# Fitting a minibinder to a surface of mixed chemistry

A surface that mixes greasy and polar groups poses an awkward problem. Covering the greasy parts is favorable, but polar groups buried alongside them lose their water and need new hydrogen-bond partners. Here that surface belongs to bacterial 2-C-methyl-D-erythritol 2,4-cyclodiphosphate synthase, an enzyme of isoprenoid biosynthesis. All structures and outcomes below are computed, and none comes from an assay.

Target: MGNSTRIGQGIDVHPLVEGRPLIVGGVGIPYDRGLEGDTDGDVLTHALMDAILGALALGDLGTYFKSDDPRVQGASSLTLLQQVVVMMKHHGYQLVSADMTIVAQKPKMAPYILAMRENLSRVCECDLDRMSVKATTTDHLGALGREEGIMALCVVLLGI

The 64-residue starting binder: ERIIMRKVKITSVVYDSNGNLISILFKFIDEDGKETYGIYEAKTNEIWVFRFEDGEFKLVATLR

Predicted complex (target, then binder):
Amino acid sequence: MGNSTRIGQGIDVHPLVEGRPLIVGGVGIPYDRGLEGDTDGDVLTHALMDAILGALALGDLGTYFKSDDPRVQGASSLTLLQQVVVMMKHHGYQLVSADMTIVAQKPKMAPYILAMRENLSRVCECDLDRMSVKATTTDHLGALGREEGIMALCVVLLGI
Amino acid sequence: ERIIMRKVKITSVVYDSNGNLISILFKFIDEDGKETYGIYEAKTNEIWVFRFEDGEFKLVATLR
């Protein structure tokens, strides 16, 4: 473990729009709007992917999942996370811990957090207690407080 | 578009919380003897084929 640990962080924001399902951490959340994006718009999974890539100094989502690639359009972000996990393991690393925050005024995330942790830990091949997900609002401040979008943040620790 | 898949091994299967299949990760050996990765994406019903080339994990084919 010694000098072989790495930290990474990811931040992602997607607009809330009508006509799309709301997918966060691989969980379909009943709501009248969903997140826009090239994929299923899963902002939490994207933040985790960016955190892992960042820890490996491999760039970000845009390096590997180009918006002009028709195979990315509408794809499940958990499948893209699977690809990132293969890259991580190829570099000799495993996910030791992830600490994540969803910033959203609505809907309430609490009922779905366990399922998000289950999905993400399963794909990352780590124990459930290594995958932390939390939620907060901006107390109605700013674009996030006006429900214009949802943000996710992630910090990871990778180890050999 | 033809990919020969030898010694196929499923390494990961992902379901959503409702039990719906999301993806299947598998490894195989192609016709050139190269270790190759496949990801079946259920939403698009495609197989994405990857290899590590020059230290990079590259998409090399999509199968339907």

A script picks the swaps, and each candidate is built on the running best and compared with it. Swap positions always refer to the binder.

## The binder's strands and loops

What comes of V to I at position 14, in the first strand, and F to H at position 52, in the fourth? Neither old residue has reliable contacts, because the starting binder has no well-defined placement on the target.

Prediction: The pair diminishes binding. The placement remains uncertain, so contacts cannot explain why.

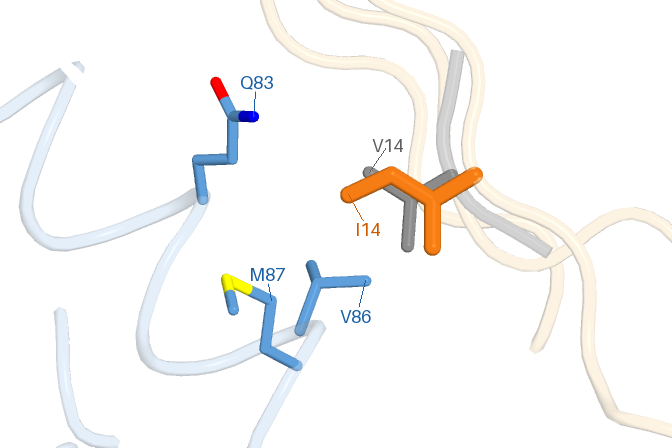
V to I at position 14 near target Q83, V86 and M87, with the old binder laid onto the new pose (old side chain gray, new orange, target blue). In every panel, a dashed line is a polar contact in that particular model; a bond that most other predictions lack is treated as absent in the text.

What about two loop swaps on the same unplaced binder, S to N at position 17 and G to D at position 55?

Prediction: Binding gets a large boost, and this becomes the running best. The binder now settles, with D55 hydrogen-bonding to target H90 and N17 grazing target G28. A carboxylate is a natural partner for histidine and may anchor the loop, though either swap could be responsible.

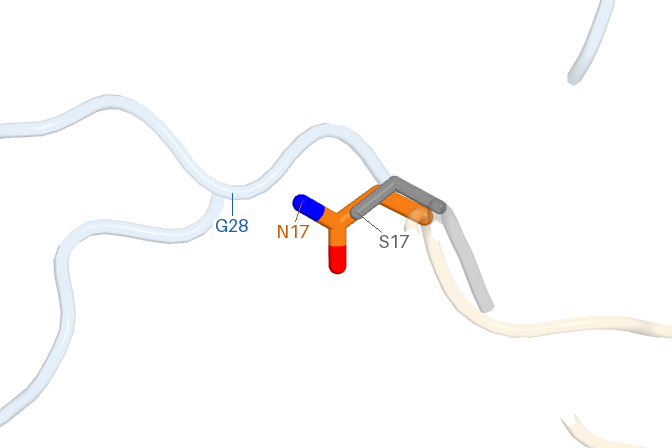
S to N at position 17 beside target G28, with the old binder laid onto the new pose.

## Across the target's Q82 to H90 helix

How does the binder take S to T at position 12, V to A at position 14 and E to D at position 41? S12 hydrogen-bonds to target Q82, including through the backbone. V14 rests on target L78 and Q82, and E41 brushes target T79.

Prediction: Together they boost binding, and all three carry forward. T12 keeps the hydrogen bonds and adds packing against target V123 and E125, plausibly through its extra methyl. A14 retains only target L78, while D41 still brushes target T79. The credit cannot be divided.

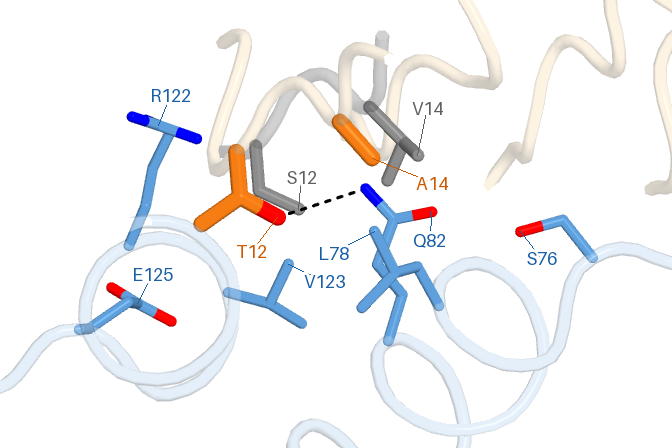
S to T at position 12 and V to A at position 14, with target L78, Q82, V123 and E125.

What follows from Y to W at position 37, F to T at position 52 and F to L at position 57? All three old rings lie on target V86, with F52 also covering target H90, and F57 target Q83 and M87.

Prediction: Binding diminishes sharply. W37 holds its contact, but T52 loses target V86 and L57 loses target M87. Binder D55 lets go of target H90 and meets target L58. Shrinking two rings at once may leave this greasy patch poorly covered.

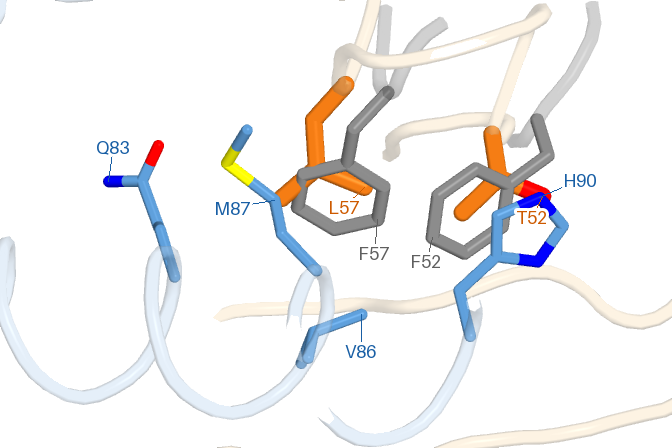
F to L at position 57 and F to T at position 52, with target Q83, V86, M87 and H90.

Next, what of V to S at position 13 and D to L at position 55? V13 skims target Q82 and R122, and D55 hydrogen-bonds to target H90.

Prediction: These swaps greatly diminish binding, leaving no reliable pose. Leucine cannot replace the aspartate's hydrogen bond, and serine may also weaken the first strand.

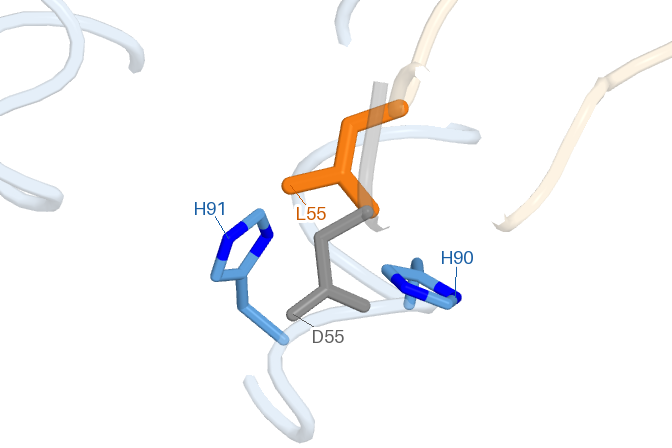
D to L at position 55 near target H90 and H91, with the variant laid onto the earlier pose.

What happens with N to Y at position 17, L to K at position 25 and F to M at position 52? N17 now touches target V27 and hydrogen-bonds to the backbone of target G28. L25 lies on target Q82 and V86, and F52 on target V86 and H90.

Prediction: Binding is heavily diminished, and the placement becomes uncertain. A charged lysine beside a greasy valine is one likely cost, and losing the asparagine's amide is another.

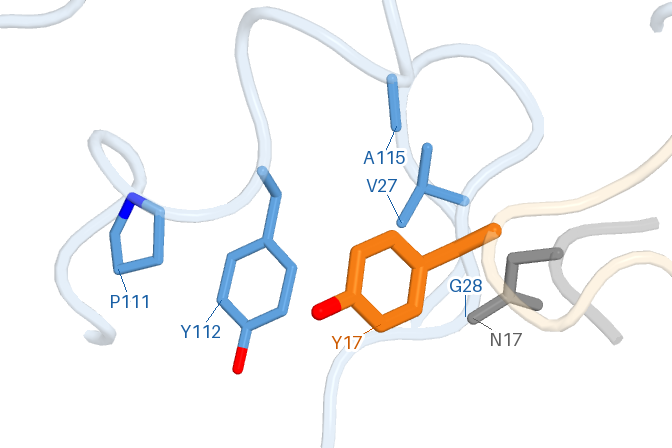
N to Y at position 17, with target V27, G28, P111, Y112 and A115.

Where do I to A at position 39 and F to V at position 57 lead? Both old residues pack against target Q83, and F57 also spans target V86 and M87.

Prediction: The pair diminishes binding by a wide margin, with no dependable pose. Both replacements may be too short to reach the helix.

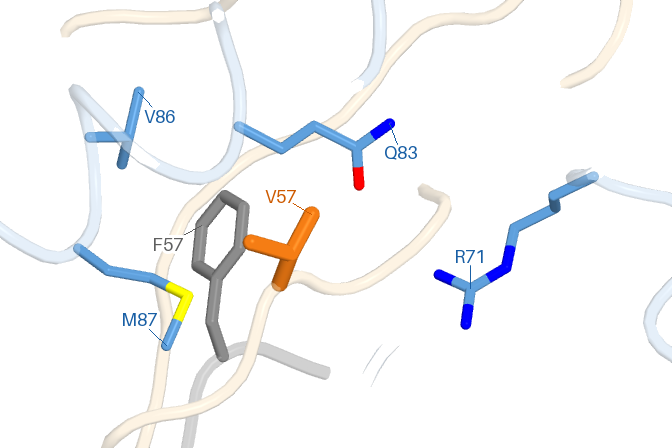
F to V at position 57, with target R71, Q83, V86 and M87.

How do Y to L at position 15 and F to W at position 52 fare? Y15 lightly touches target L78 and N119, while F52 covers target V86 and H90.

Prediction: Binding diminishes steeply. W52 keeps both contacts and adds target M87, but L15 only grazes target N119, and binder T12 loses target V123. The larger ring may tilt the sheet, although these contacts do not clearly explain such a drop.

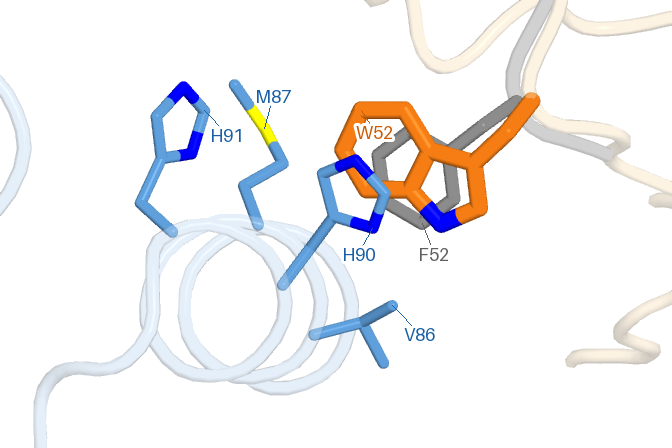
F to W at position 52, with target V86, M87, H90 and H91.

## The first and fifth strands

What is the effect of V to I at position 8, V to I at position 13 and L to H at position 59? V8 has no lasting target contact, V13 skims target Q82 and R122, and L59 leans on target R71.

Prediction: Binding is essentially unchanged, and the running best stays. The isoleucines behave like the valines, while H59 loses steady contact, suggesting that the touch on target R71 matters little here.

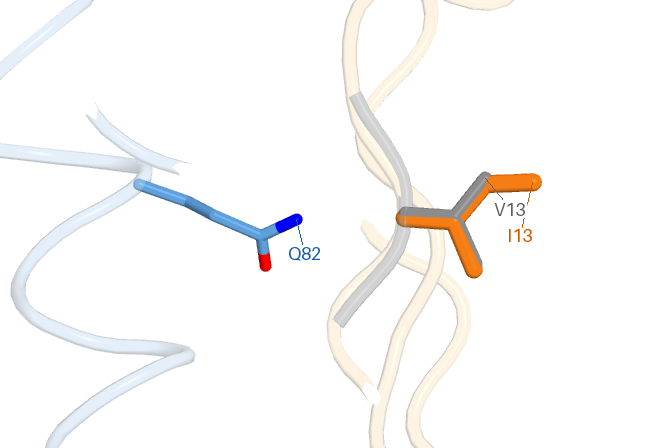
V to I at position 13 beside target Q82.

And V to I at position 13 with F to L at position 57? V13 sits at the interface's fringe, by target Q82 and R122, while F57 lies across target Q83, V86 and M87.

Prediction: This combination boosts binding and becomes the running best. I13 keeps the same light contacts, and L57 gives up polar target Q83 while holding greasy V86 and M87. Leucine may fit that pair more neatly. Its earlier poor showing could reflect the accompanying swaps at 37 and 52, though neither candidate isolates it.

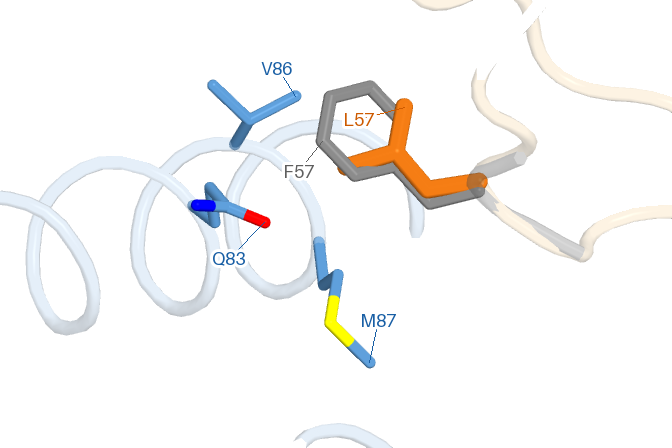
F to L at position 57, with target Q83, V86 and M87.

## Around target T79 and the G74 loop

What do I to S at position 22, S to T at position 23 and L to Y at position 25 do? I22 brushes target S76, L78 and T79. S23 hydrogen-bonds to target T79 and Q82, and L25 rests on target Q82 and V86.

Prediction: They diminish binding severely, and no clear pose survives. The second strand may lie too close to the helix for extra bulk at 23 and 25.

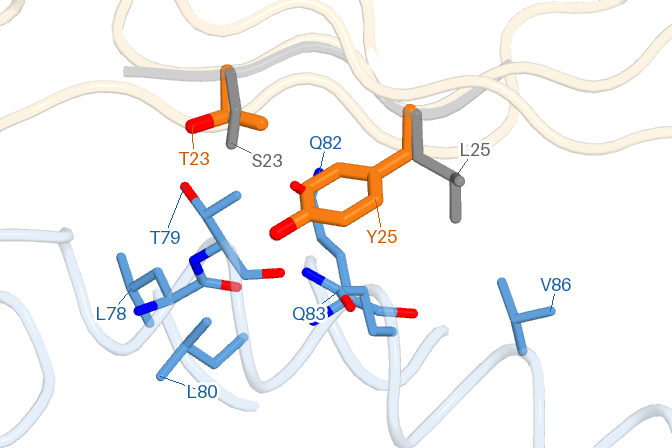
L to Y at position 25 and S to T at position 23 near target T79, Q82 and V86, with the variant laid onto the earlier pose.

How about K to N at position 43 and F to H at position 50? K43 lies against target G74 and hydrogen-bonds to its backbone, while F50 packs against target Q83.

Prediction: Binding is greatly diminished. N43 only grazes target G74, and H50 trades its packing for a hydrogen bond to target R71. That exposed bond probably cannot repay the two lost contacts.

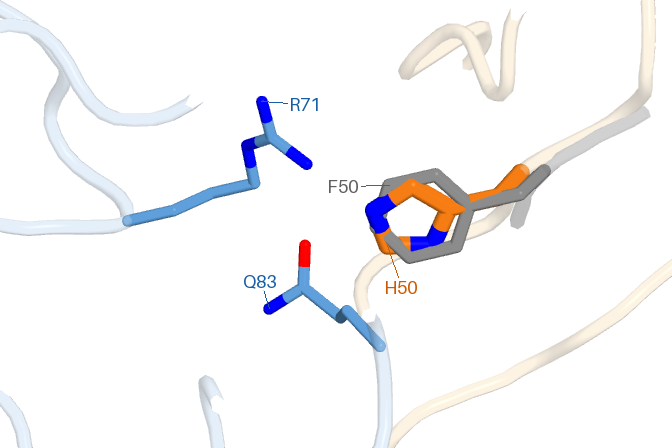
F to H at position 50, with target R71 and Q83.

What results from N to D at position 17, I to V at position 22 and S to Y at position 23? N17 holds target V27 and G28, I22 skims target S76, L78 and T79, and S23 bonds to target T79 and Q82.

Prediction: Binding diminishes drastically. The binder adopts a different pose, with D17 and V22 out of steady contact and Y23 against target M87 and H90, hydrogen-bonded to target H91. Tyrosine probably cannot fit where serine sat.

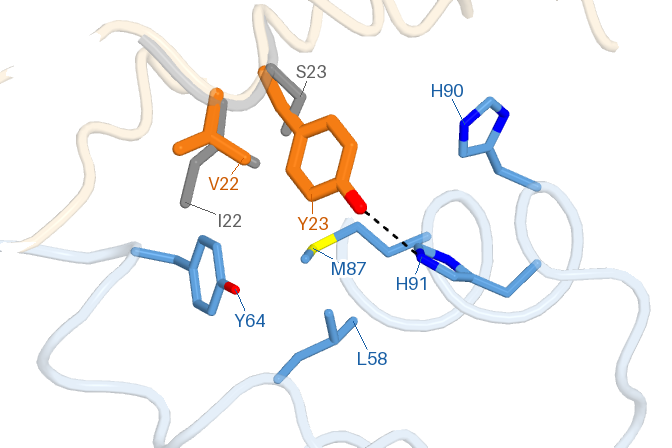
S to Y at position 23 and I to V at position 22, with target M87, H90 and H91 and the old binder laid onto the new pose.

How does the interface respond to I to V at position 39 and K to N at position 43? I39 contacts target Q83, and K43 bonds to the backbone of target G74.

Prediction: The swaps strongly diminish binding. V39 moves to target T79, while N43 keeps the bond and touches target A75 and S76. Binder D41 gains hydrogen bonds to target S76 and T79, but binder S23 loses its bond to the latter. Shorter side chains may draw this edge into a less favorable fit.

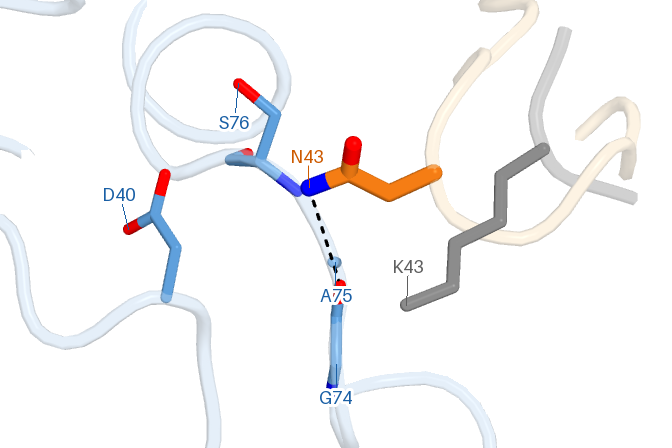
K to N at position 43, with target D40, G74, A75 and S76.

What of K to V at position 43, F to M at position 52 and L to Y at position 57? K43 holds target G74, while F52 and L57 share target V86 and reach target H90 and M87, respectively.

Prediction: Binding is much diminished. The pose shifts: V43 loses the hydrogen bond, M52 lies on target M87 and H90, and Y57 moves to target Y64. Neither covers target V86, and binder T12 loses a hydrogen bond to target Q82, so the damage probably extends across the sheet.

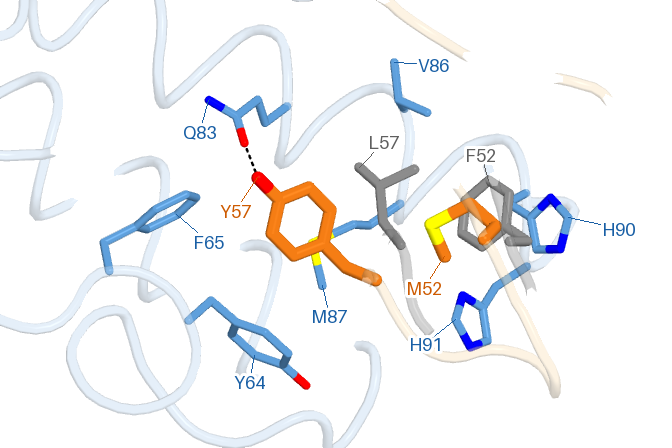
L to Y at position 57 and F to M at position 52, with target Y64, V86, M87 and H90.

What changes with K to R at position 43 and L to H at position 59? K43 bonds to the backbone of target G74, and L59 rests on target R71.

Prediction: Binding is boosted, and both swaps join the running best. R43 hydrogen-bonds to the backbones of target Q73 and G74 and packs against target G74 and A75, while H59 stays on target R71. Arginine's forked head can serve neighboring carbonyls at once. It is the likelier contributor, since H59 appeared earlier in a neutral candidate.

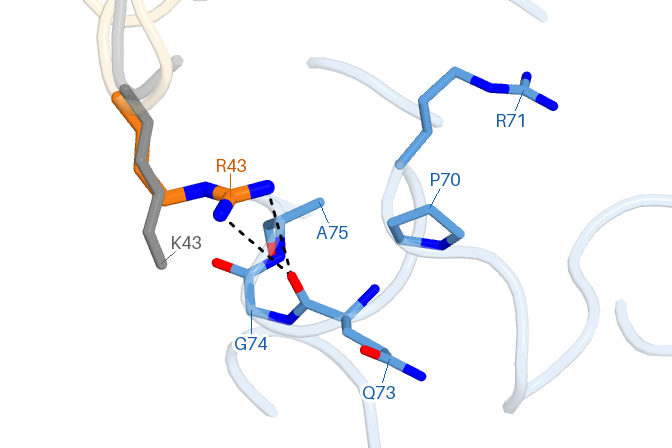
K to R at position 43, with target P70, R71, Q73, G74 and A75.

## Target Q82 and H90 again

What comes of S to T at position 23, I to H at position 39 and L to F at position 57? S23 bonds to target T79 and Q82, I39 touches target Q83, and L57 covers target V86 and M87.

Prediction: Binding diminishes substantially, and the pose shifts. T23 loses both hydrogen bonds, H39 forms one with target Q82, and F57 trades target V86 for Q83. Binder T12 also loses its bonds to target Q82, suggesting that the added bulk pushes the strands out of alignment with the helix.

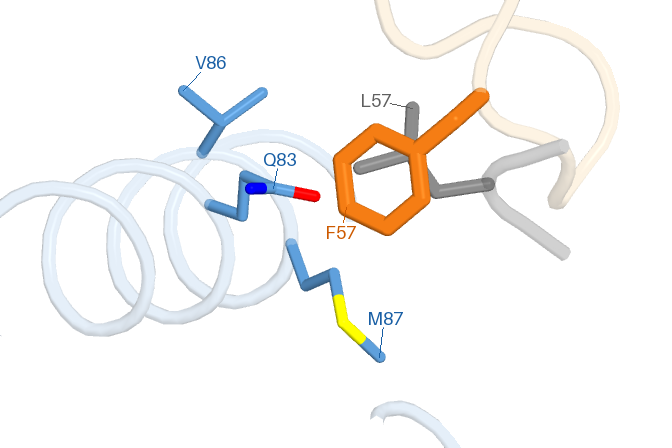
L to F at position 57, with target Q83, V86 and M87.

How do T to V at position 12 and F to L at position 50 turn out? T12 hydrogen-bonds to target Q82 and touches target E125, while F50 lies on target Q83.

Prediction: They diminish binding greatly. L50 keeps its contact, and V12 packs against target V123 and E125, but its bonds to target Q82 are gone, including the backbone one. Valine has threonine's shape without its hydroxyl, making that group the main suspect.

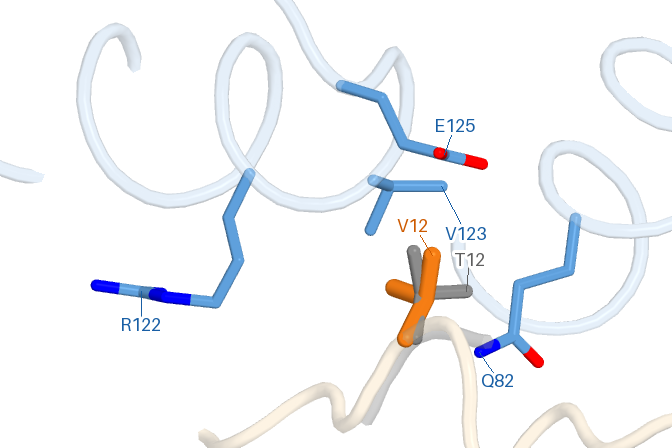
T to V at position 12, with target Q82, R122, V123 and E125.

What happens with F to L at position 52 and D to A at position 55? F52 covers target V86 and H90, and D55 hydrogen-bonds to that histidine.

Prediction: Binding is sharply diminished, with no trustworthy pose. Losing the ring and the carboxylate together probably releases this end of the helix.

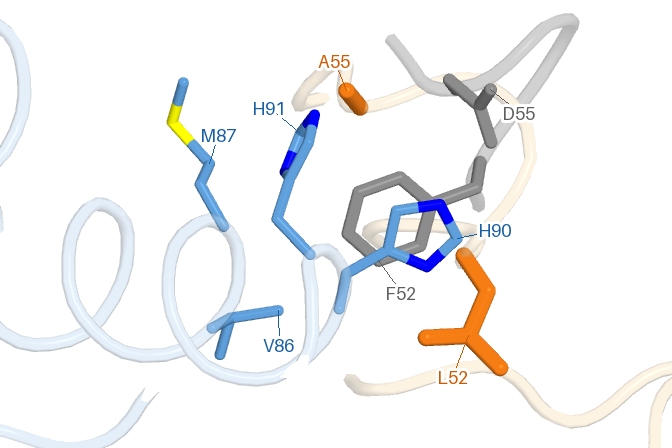
F to L at position 52 and D to A at position 55 near target V86, M87, H90 and H91, with the variant laid onto the earlier pose.

## What this target asks of a binder

The best design overall is the candidate that introduces R43 and H59, and it also carries T12, I13, A14, N17, D41, D55 and L57. It has a confidently modelled interface and is predicted to bind far better than the start.

Its sequence: ERIIMRKVKITTIAYDNNGNLISILFKFIDEDGKETYGIYDARTNEIWVFRFEDDELKHVATLR

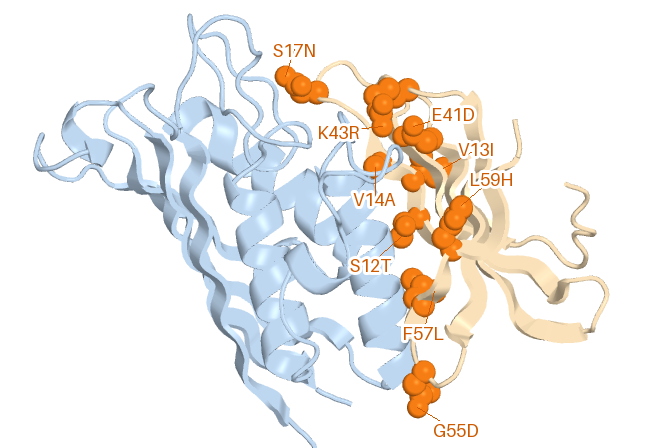
The final complex, with the target pale blue, the binder pale orange and side chains that differ from the start as orange spheres.

The predictions favor a sheet laid along the target's helix, with small hydroxyl side chains near target Q82: threonine at binder position 12, and serine at 23, which also bonds to target T79. Around target V86 and M87 they favor the binder's L25, Y37, F52 and L57, with I39 and F50 against target Q83. At the edges they favor hydrogen-bonding loops, with binder N17 at target G28, D55 at target H90 and R43 at the backbones of target Q73 and G74.

They disfavor enlarging binder positions 23 or 25, shortening 39 or 43, removing the hydroxyl at 12 or the carboxylate at 55, and replacing the phenylalanines at 50 or 52. Because every candidate changes several residues, each of these preferences remains an inference from combinations.